Q: The target is an HPt domain-containing protein from Rhodobacterales: MIDWSQVKSLRADVGPEDFDEVVELFLEEVEEVVTRLKQDADVNELENDLHFLKGSAMNLGFSEFSALCQDGELRAAEGRGDEINLSKVVECYAVSKKAFVTDLPQVLH

The starting antibody Fv, numbered sequentially along each chain, is: VH: QVQLVQSGAEVKKPGASVKVSCKAFGYRFLFSNIHWVRQAPGQGLEWVGWIMAILGRTNYAQKFQGRVTMTRDTSISTAYMELSRLRSDDTAVYYCARQRMNKSFLDIWGQGTMVTVSS VL: DIQMTQSPSSVSASVGDRVTIACRASESVNSALNWYQQRPGKAPQLLIYAAMNLASGVPSRFSGSGSGTDFTLTINSLQPEDFATYYCQQGKLDLLTFGGGTKLEIK

Here is the predicted structure of the unmutated complex.
Amino acid sequence: MIDWSQVKSLRADVGPEDFDEVVELFLEEVEEVVTRLKQDADVNELENDLHFLKGSAMNLGFSEFSALCQDGELRAAEGRGDEINLSKVVECYAVSKKAFVTDLPQVLH
Amino acid sequence: QVQLVQSGAEVKKPGASVKVSCKAFGYRFLFSNIHWVRQAPGQGLEWVGWIMAILGRTNYAQKFQGRVTMTRDTSISTAYMELSRLRSDDTAVYYCARQRMNKSFLDIWGQGTMVTVSS
Amino acid sequence: DIQMTQSPSSVSASVGDRVTIACRASESVNSALNWYQQRPGKAPQLLIYAAMNLASGVPSRFSGSGSGTDFTLTINSLQPEDFATYYCQQGKLDLLTFGGGTKLEIK
Repeated sequence: MIDWSQVKSLRADVGPEDFDEVVELFLEEVEEVVTRLKQDADVNELENDLHFLKGSAMNLGFSEFSALCQDGELRAAEGRGDEINLSKVVECYAVSKKAFVTDLPQVLH
Repeated sequence: QVQLVQSGAEVKKPGASVKVSCKAFGYRFLFSNIHWVRQAPGQGLEWVGWIMAILGRTNYAQKFQGRVTMTRDTSISTAYMELSRLRSDDTAVYYCARQRMNKSFLDIWGQGTMVTVSS
Repeated sequence: DIQMTQSPSSVSASVGDRVTIACRASESVNSALNWYQQRPGKAPQLLIYAAMNLASGVPSRFSGSGSGTDFTLTINSLQPEDFATYYCQQGKLDLLTFGGGTKLEIK
């Protein structure tokens, strides 16, 4: 679910002093998109939205969420955006965020 | 309010380098990508590349690979583009433009920086 | 790279006219097609995003349409400030390509 080696790599890249702020900024941007997918998804923006979510998820180590977004991105690119299970995408994010927040203090100790 | 302000015009000799700055005002700089687009006199727009403000990662158009370097200083909300080994056909106005991190378009443009490369 | 072809390269029109500008992509960009207006001596400004959405502050006489490979910008009832150059741009997957531009001149 969470690739903790990627999380530690991110922390090393931005520095421990800035890591919490960088994570908060990524989560804010991701949640803006996830909320739009939940409430008022635009089929014409789905490929770009899922591309953004995939890249952000990779940086945060949300490996399962990133893979789900990649599958959705490919379907949107093929004109099959209406076949994407957006509820699953939203749910996967919520589960991933909970696991990340719950376990992060112990992993970085 | 929301704006990008670029450094002033430059005159350079062939073989030199130029570094153009782009300072952001009125928004959270880290929530953006900064694109660089140039326009030679009487010509169209040509994409040079972009930098992710939050991580400093870059992507350059193939034409500029090896000659362009994009950087940023998050403490002063400023992006930079440096172009080396200048040629006369690098004479152009260089624009910076904002892409919001979760959008596909360039919504705010700097005023442009004229770079003239002449003997 | 996705190639963007604009037509016509220039057009002469009068105030009050209706003008249509075409943009074609070499492969599908779905709806990730944006339009910019550049007035003489000025930086470009976002006009339309995602094929048909007007940017903030853009008058309703501007409209965009199309999807896939063929896109159109329409200006109804031209005003003096509309005489400018217009560029289409594809933004699919972090790679940007601009069309060659269409210069709209006063007749």

A: The structures and outcomes here are computed rather than measured, so real binding may differ.

Q: Heavy Arg57, in CDR-H2, hydrogen-bonds to target Asn59. Does R57E undermine what the starting design does well?

A: No, it is predicted to build on it, and this becomes the working design. Glu57 has no lasting target contact. Elsewhere, heavy Arg100 gains a salt bridge to target Glu29, heavy Asn102 bonds to that glutamate's backbone, and light Ala50 settles against target Glu45. The benefit seems indirect, perhaps from a shift in how the antibody sits.

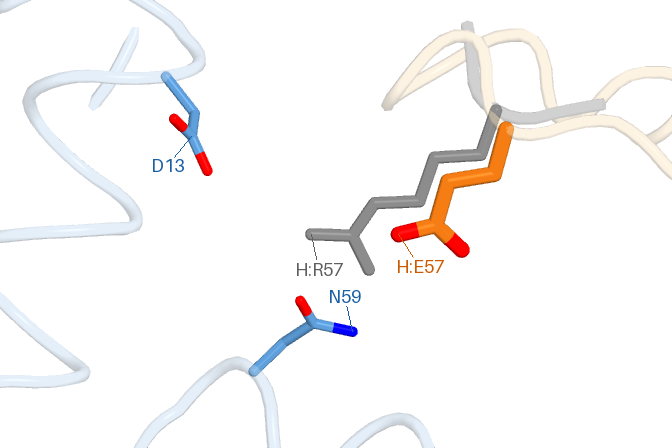
Heavy R57E with target Asp13 and Asn59, showing the old side chain in gray, the new one in orange and target residues in blue. The close-ups each come from a single predicted structure, whose polar contacts are dashed; the text counts only contacts that most of the models share.

Q: Heavy Ser104, in CDR-H3, grazes target Glu45 and Asn48. How would S104R change engagement with the target?

A: Predicted engagement weakens greatly, so Ser104 stays. No reliable bound arrangement emerges. Arginine might seem suited to a nearby glutamate, but it probably needs more room than this spot offers.

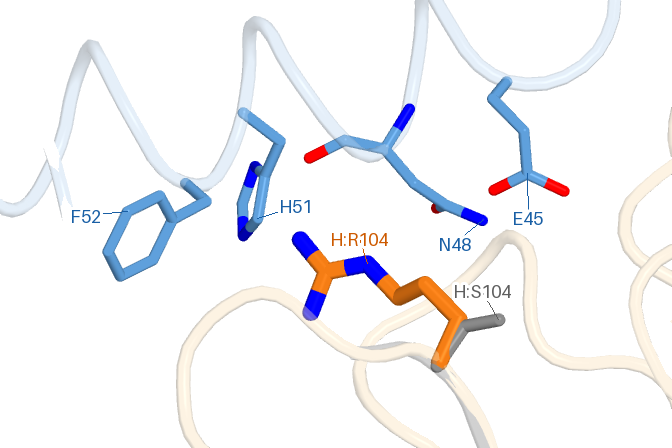
Heavy S104R laid onto the earlier design's pose, with target Glu45, Asn48, His51 and Phe52.

Q: Light Leu93, in CDR-L3, rests against target Glu47 and His51 and has a backbone hydrogen bond with target Asn48. Would you expect L93E to loosen the binder's hold?

A: Yes, the modelled hold loosens sharply, and leucine is kept. The binder's placement becomes uncertain. A likely cause is that glutamate trades a nonpolar packing surface for a negative charge beside target Glu47.

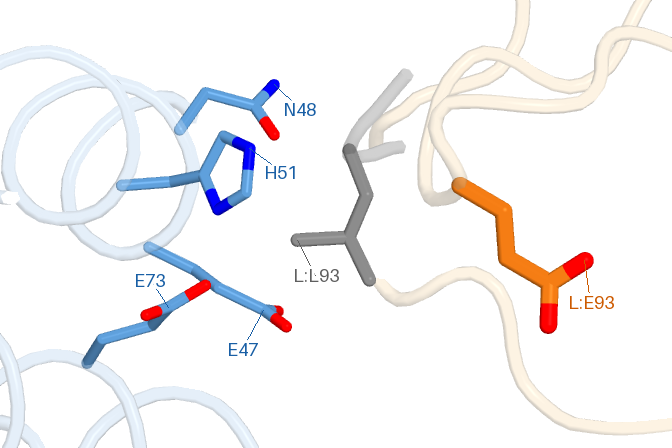
Light L93E with target Glu47, Asn48, His51 and Glu73.

Q: Heavy Arg100, in CDR-H3, forms salt bridges with target Glu29 and Glu32. How does R100E alter the interaction?

A: The predicted interaction is greatly diminished, so Arg100 remains. There is no dependable complex to inspect, but reversing the charge presumably turns attraction to these glutamates into repulsion.

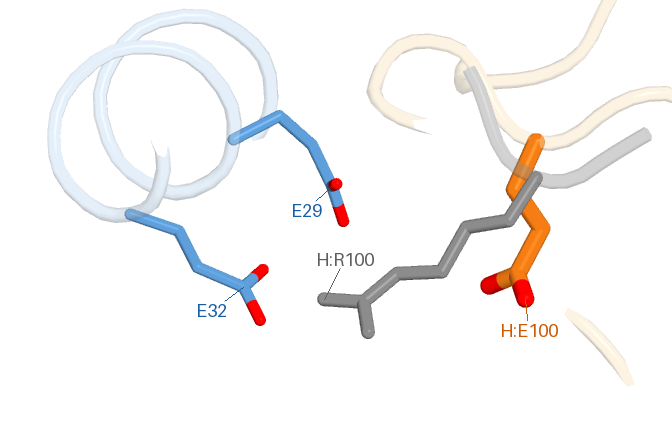
Heavy R100E with target Glu29 and Glu32.

Q: Heavy Met101, in CDR-H3, lies against target Glu29 and Phe52. Does M101I undermine the working design?

A: Yes, severely in the prediction, and methionine stays. The variant has no well-defined position on the target. Both side chains are hydrophobic, so shape may be the issue: methionine is long and flexible, while isoleucine branches near the backbone and reaches less far.

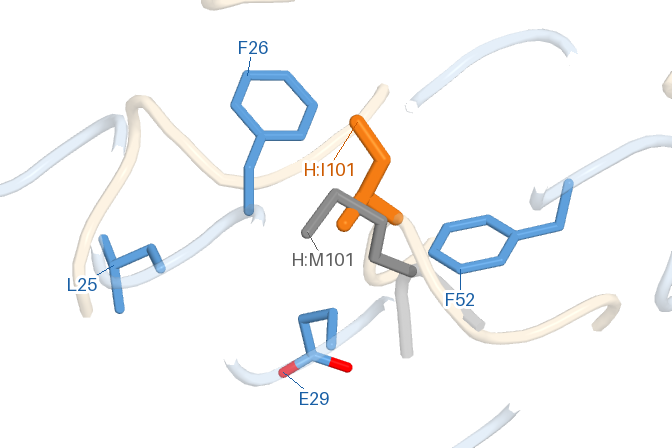
Heavy M101I with target Leu25, Phe26, Glu29 and Phe52.

Q: Light Ala50, in CDR-L2, sits against target Glu45. What would A50H do to engagement?

A: It weakens computed engagement, so alanine is retained. His50 finds no stable partner. Light Ser31 also loses its hydrogen bond to target Asn44, heavy Asn102 its bond to the target Glu29 backbone, and heavy Ile54 its packing against target Leu25. Such scattered losses suggest that the larger ring nudges the whole antibody.

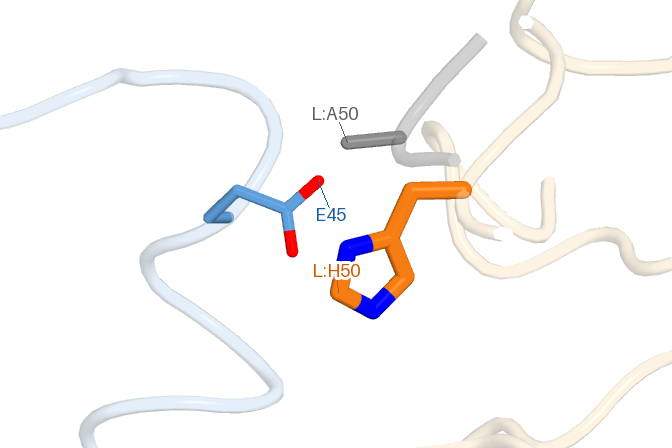
Light A50H with target Glu45.

Q: Heavy Arg28, in CDR-H1, makes a salt bridge with target Glu28. Would R28K loosen the hold?

A: Yes, the expected hold is far looser, and arginine stays. The lysine variant cannot be placed with confidence. Since it keeps the positive charge, arginine's longer reach or its flat, hydrogen-bonding guanidinium group may be what matters.

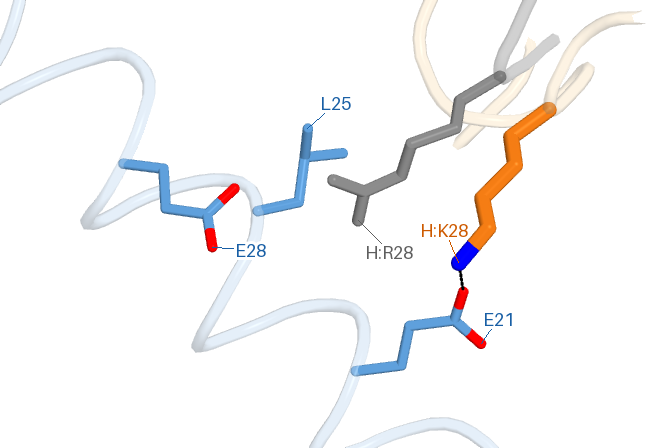
Heavy R28K with target Glu21, Leu25 and Glu28.

Q: Heavy Asn102, in CDR-H3, hydrogen-bonds to target Glu29, including its backbone, and Glu32, while touching target Val33 and Phe52. State how N102I alters the interaction.

A: The modelled interaction is much diminished, so the mutation is dropped. No trustworthy bound structure results. Isoleucine could suit the hydrophobic neighbours, but its side chain cannot form hydrogen bonds, which probably costs more than any packing repays.

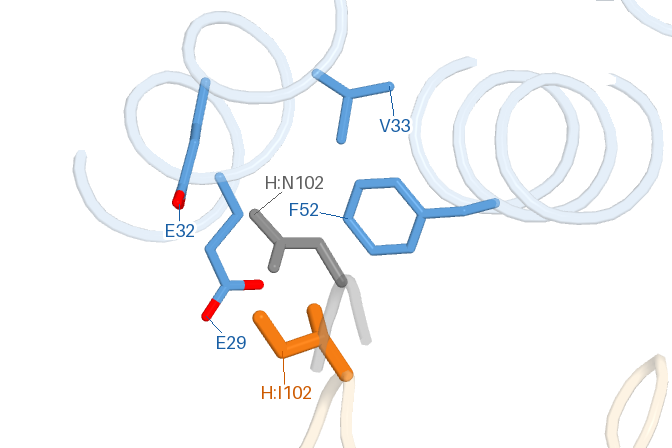
Heavy N102I with target Glu29, Glu32, Val33 and Phe52.

Q: Does heavy N102Y undermine what that asparagine achieves against target Glu29, Glu32, Val33 and Phe52?

A: Yes, the design is predicted to fare far worse, and Asn102 stays. Its docking is unresolved. Tyrosine can hydrogen-bond, but its hydroxyl sits beyond a bulky ring and is unlikely to land where the compact amide does.

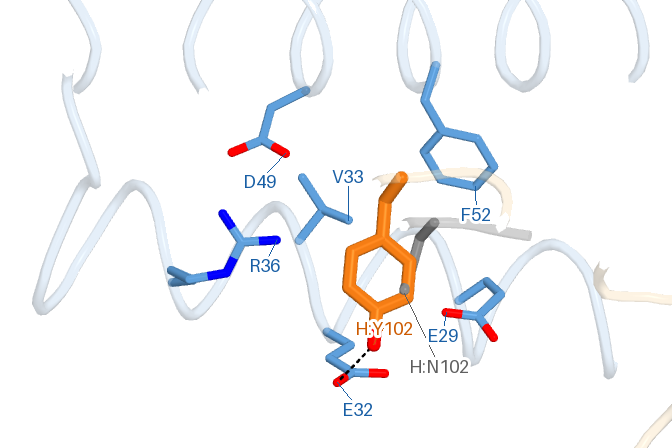
Heavy N102Y with target Glu29, Glu32, Val33, Arg36, Asp49 and Phe52.

Q: How would heavy R28H, replacing the arginine paired with target Glu28, change engagement?

A: Computed engagement falls steeply, leaving the working design as it is. The new contacts cannot be read reliably. Histidine is shorter and mostly uncharged at neutral pH, so it probably cannot sustain the salt bridge.

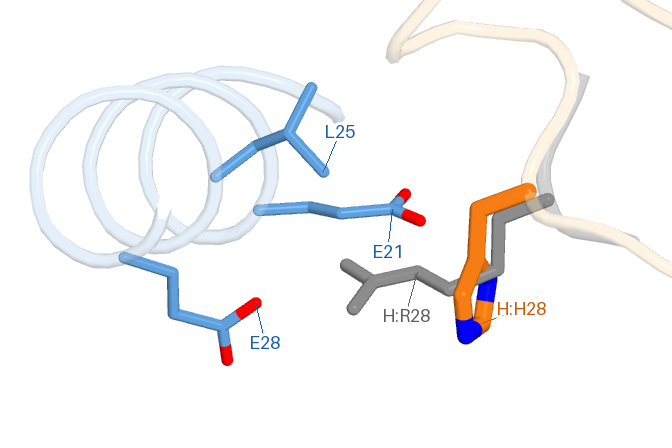
Heavy R28H laid onto the earlier design's pose, with target Glu21, Leu25 and Glu28.

Q: Would you expect heavy R28Y, at that same salt bridge to target Glu28, to loosen the hold?

A: Yes, the predicted hold is much looser, so Arg28 is kept. No convincing placement emerges here either. Tyrosine offers size without positive charge. Taken with lysine and histidine, this suggests that the site needs arginine's charge and geometry together.

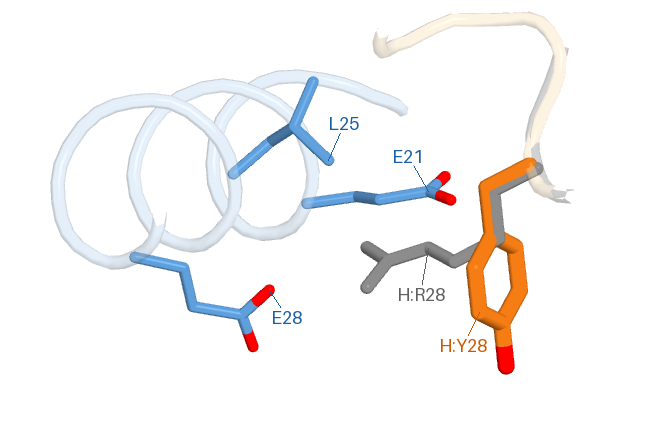
Heavy R28Y laid onto the earlier design's pose, with target Glu21, Leu25 and Glu28.

Q: Heavy Ala53, in CDR-H2, makes no consistent contact with the target. How does A53P alter the interaction?

A: The expected interaction is greatly diminished, and alanine stays. The bound arrangement becomes uncertain, and direct contacts do not explain why. Proline restricts the backbone and may distort the loop carrying heavy Ile54 and Leu55, which both lean on target Phe26.

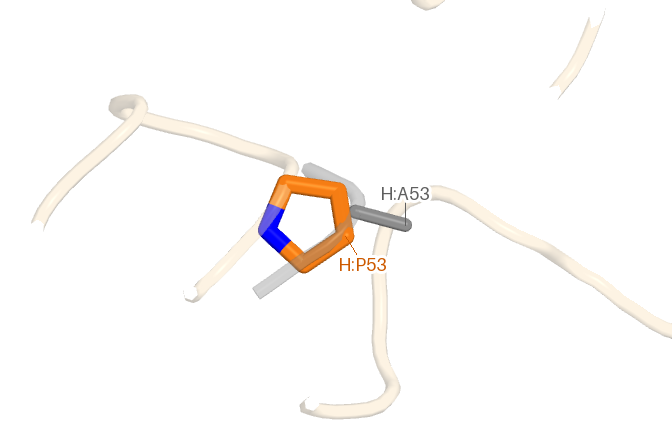
Heavy A53P, with no target residue close enough to be drawn.

Q: Light Ala32, in CDR-L1, only brushes target Asn44 and Asn48. Does A32S undermine the working design?

A: No, the prediction improves, and A32S joins heavy R57E in the working design. Ser32 hydrogen-bonds to target Asn48, and light Asn53 gains a hydrogen bond to target Asp42. The hydroxyl plausibly suits this polar patch because it supplies a bonding partner with little added bulk.

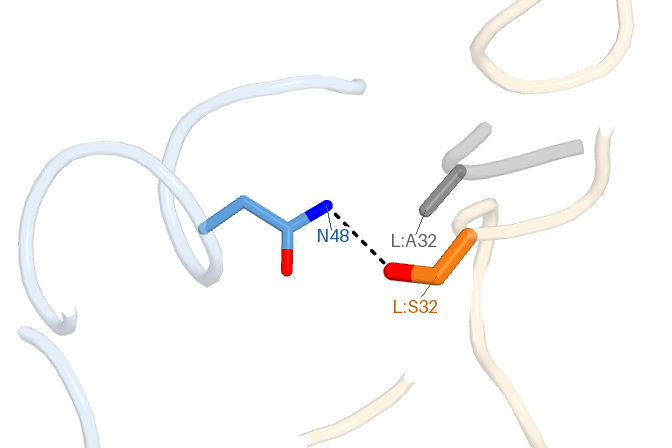
Light A32S with target Asn48.

Q: Heavy Phe31, in CDR-H1, presses against target Leu25 and Glu29. How would F31G change engagement?

A: It greatly strengthens predicted engagement and is carried into the working design. Gly31 only skims target Leu25, but new packing appears between heavy Leu30 and target Glu21, heavy Asn102 and target Glu29, and light Asp94 and target His51. Target Glu45 loses its hydrogen bond from heavy Ser104 and its contact with light Ala50. Removing the ring, or freeing the backbone, may let the surrounding loops seat better.

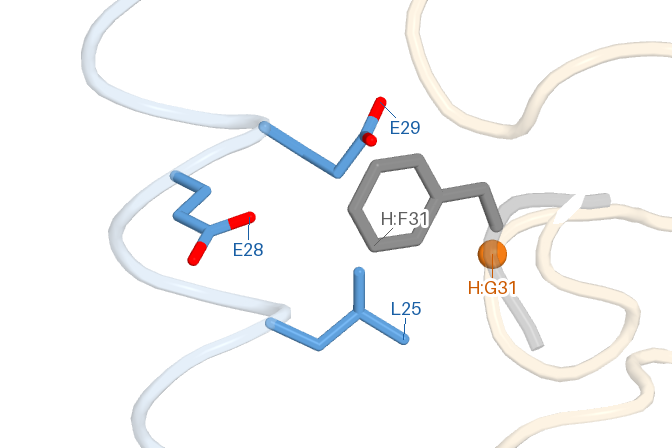
Heavy F31G with target Leu25, Glu28 and Glu29.

Q: Light Ala50 now rests against target Asn44. Would A50F loosen the hold?

A: Yes, the modelled hold loosens, so Ala50 stays. Phe50 does pack against target Glu45 and Asn48. However, heavy Ser104 loses its packing with target Asn48, heavy Asn102 its packing with target Glu29, and light Asn30 its bond to the target Ala77 backbone. As with histidine, a ring here seems to disturb contacts elsewhere.

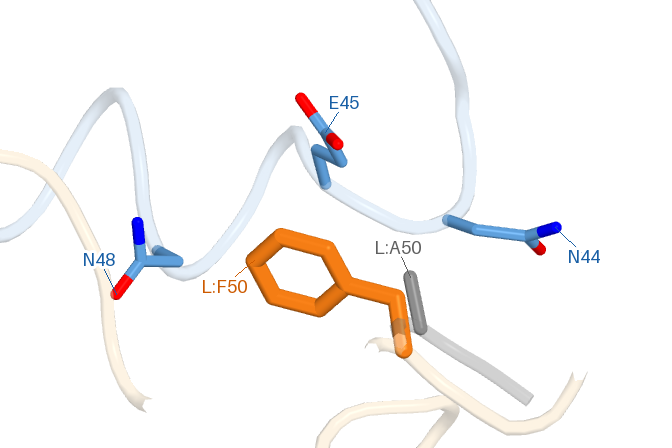
Light A50F with target Asn44, Glu45 and Asn48.

Q: Heavy Arg100 still bridges to target Glu29 and Glu32. State how R100Y alters the interaction.

A: The computed interaction is greatly diminished, and arginine is retained. Tyr100 makes no persistent target contact. Heavy Asn102 stops packing against target Glu29, light Tyr49 leaves target Glu45, and light Asn30 loses its bond to the target Ala76 backbone. With neutral and acidic replacements both faring poorly, positive charge here appears important.

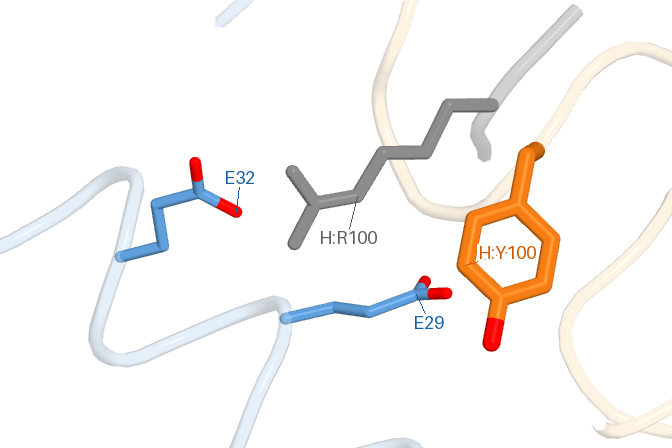
Heavy R100Y with target Glu29 and Glu32.

Q: Heavy Asn102 now hydrogen-bonds to the side chain and backbone of target Glu29, and nestles against target Glu29, Val33 and Phe52. Does N102T undermine that?

A: Yes, the predicted loss is large, so asparagine stays. Thr102 keeps the packing but not the hydrogen bonds. Light Leu93 gains contact with target Glu47, while heavy Arg100 loses its bridge to target Glu29, light Asn30 its bond to the target Ala77 backbone, and light Tyr49 its contact with target Glu45. Alongside isoleucine and tyrosine, this points to a need for precisely placed amide hydrogen bonds.

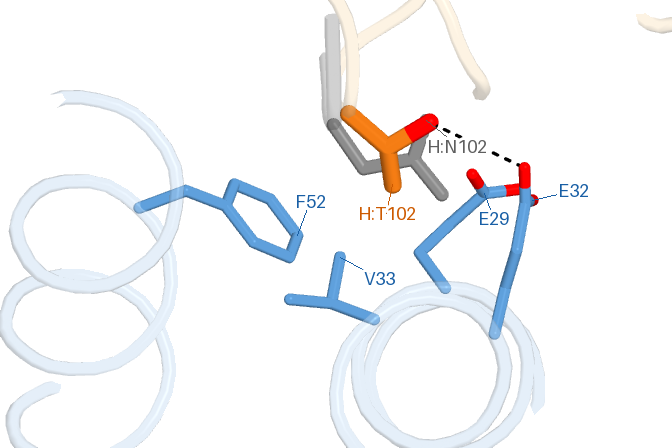
Heavy N102T with target Glu29, Glu32, Val33 and Phe52.

Q: Which design ranks best overall?

A: The one with heavy R57E + heavy F31G + light A32S, which has a confidently modelled interface and is predicted to be far better than the start: VH: QVQLVQSGAEVKKPGASVKVSCKAFGYRFLGSNIHWVRQAPGQGLEWVGWIMAILGETNYAQKFQGRVTMTRDTSISTAYMELSRLRSDDTAVYYCARQRMNKSFLDIWGQGTMVTVSS VL: DIQMTQSPSSVSASVGDRVTIACRASESVNSSLNWYQQRPGKAPQLLIYAAMNLASGVPSRFSGSGSGTDFTLTINSLQPEDFATYYCQQGKLDLLTFGGGTKLEIK

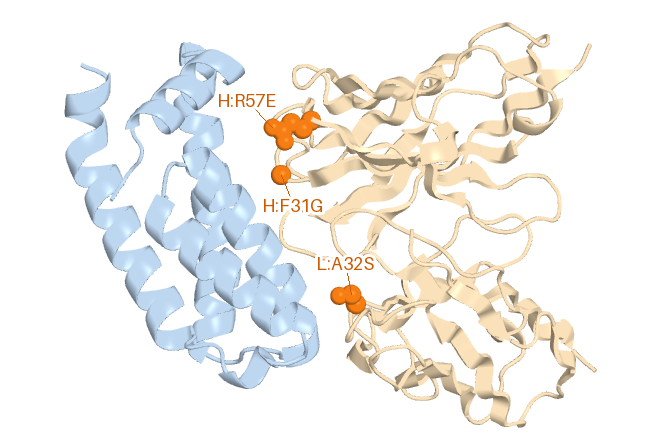
The whole final complex, with the target pale blue, the binder pale orange and the side chains that differ from the start as orange spheres.

Q: What does this target want from a binder?

A: The predictions favor arginines at heavy 28 and 100, facing the acidic helix that carries target Glu28, Glu29 and Glu32. Beside them, they favor flexible heavy Met101 against target Phe26 and Phe52, and the compact amide of heavy Asn102 bonded to target Glu29. Heavy Ile54 and Leu55 cover the hydrophobic patch around target Phe26, though neither is varied here.

On the light chain, the modelled interface is largely polar. Ser32 is favored over alanine opposite target Asn48, while light Asn30, Ser31, Asn53 and Asp94 bond to target Glu47, Asn44, Asp42 and His51 respectively, and light Lys92 pairs with target Glu47.

The predictions also favor small residues at heavy 31, heavy 104 and light 50, and glutamate over arginine at heavy 57. They argue against glutamate at heavy 100 or light 93, where it faces the target's own acids, and against proline at heavy 53. Even conservative swaps at heavy 28, 101 and 102 are disfavored, probably because shape matters there as well as chemical class.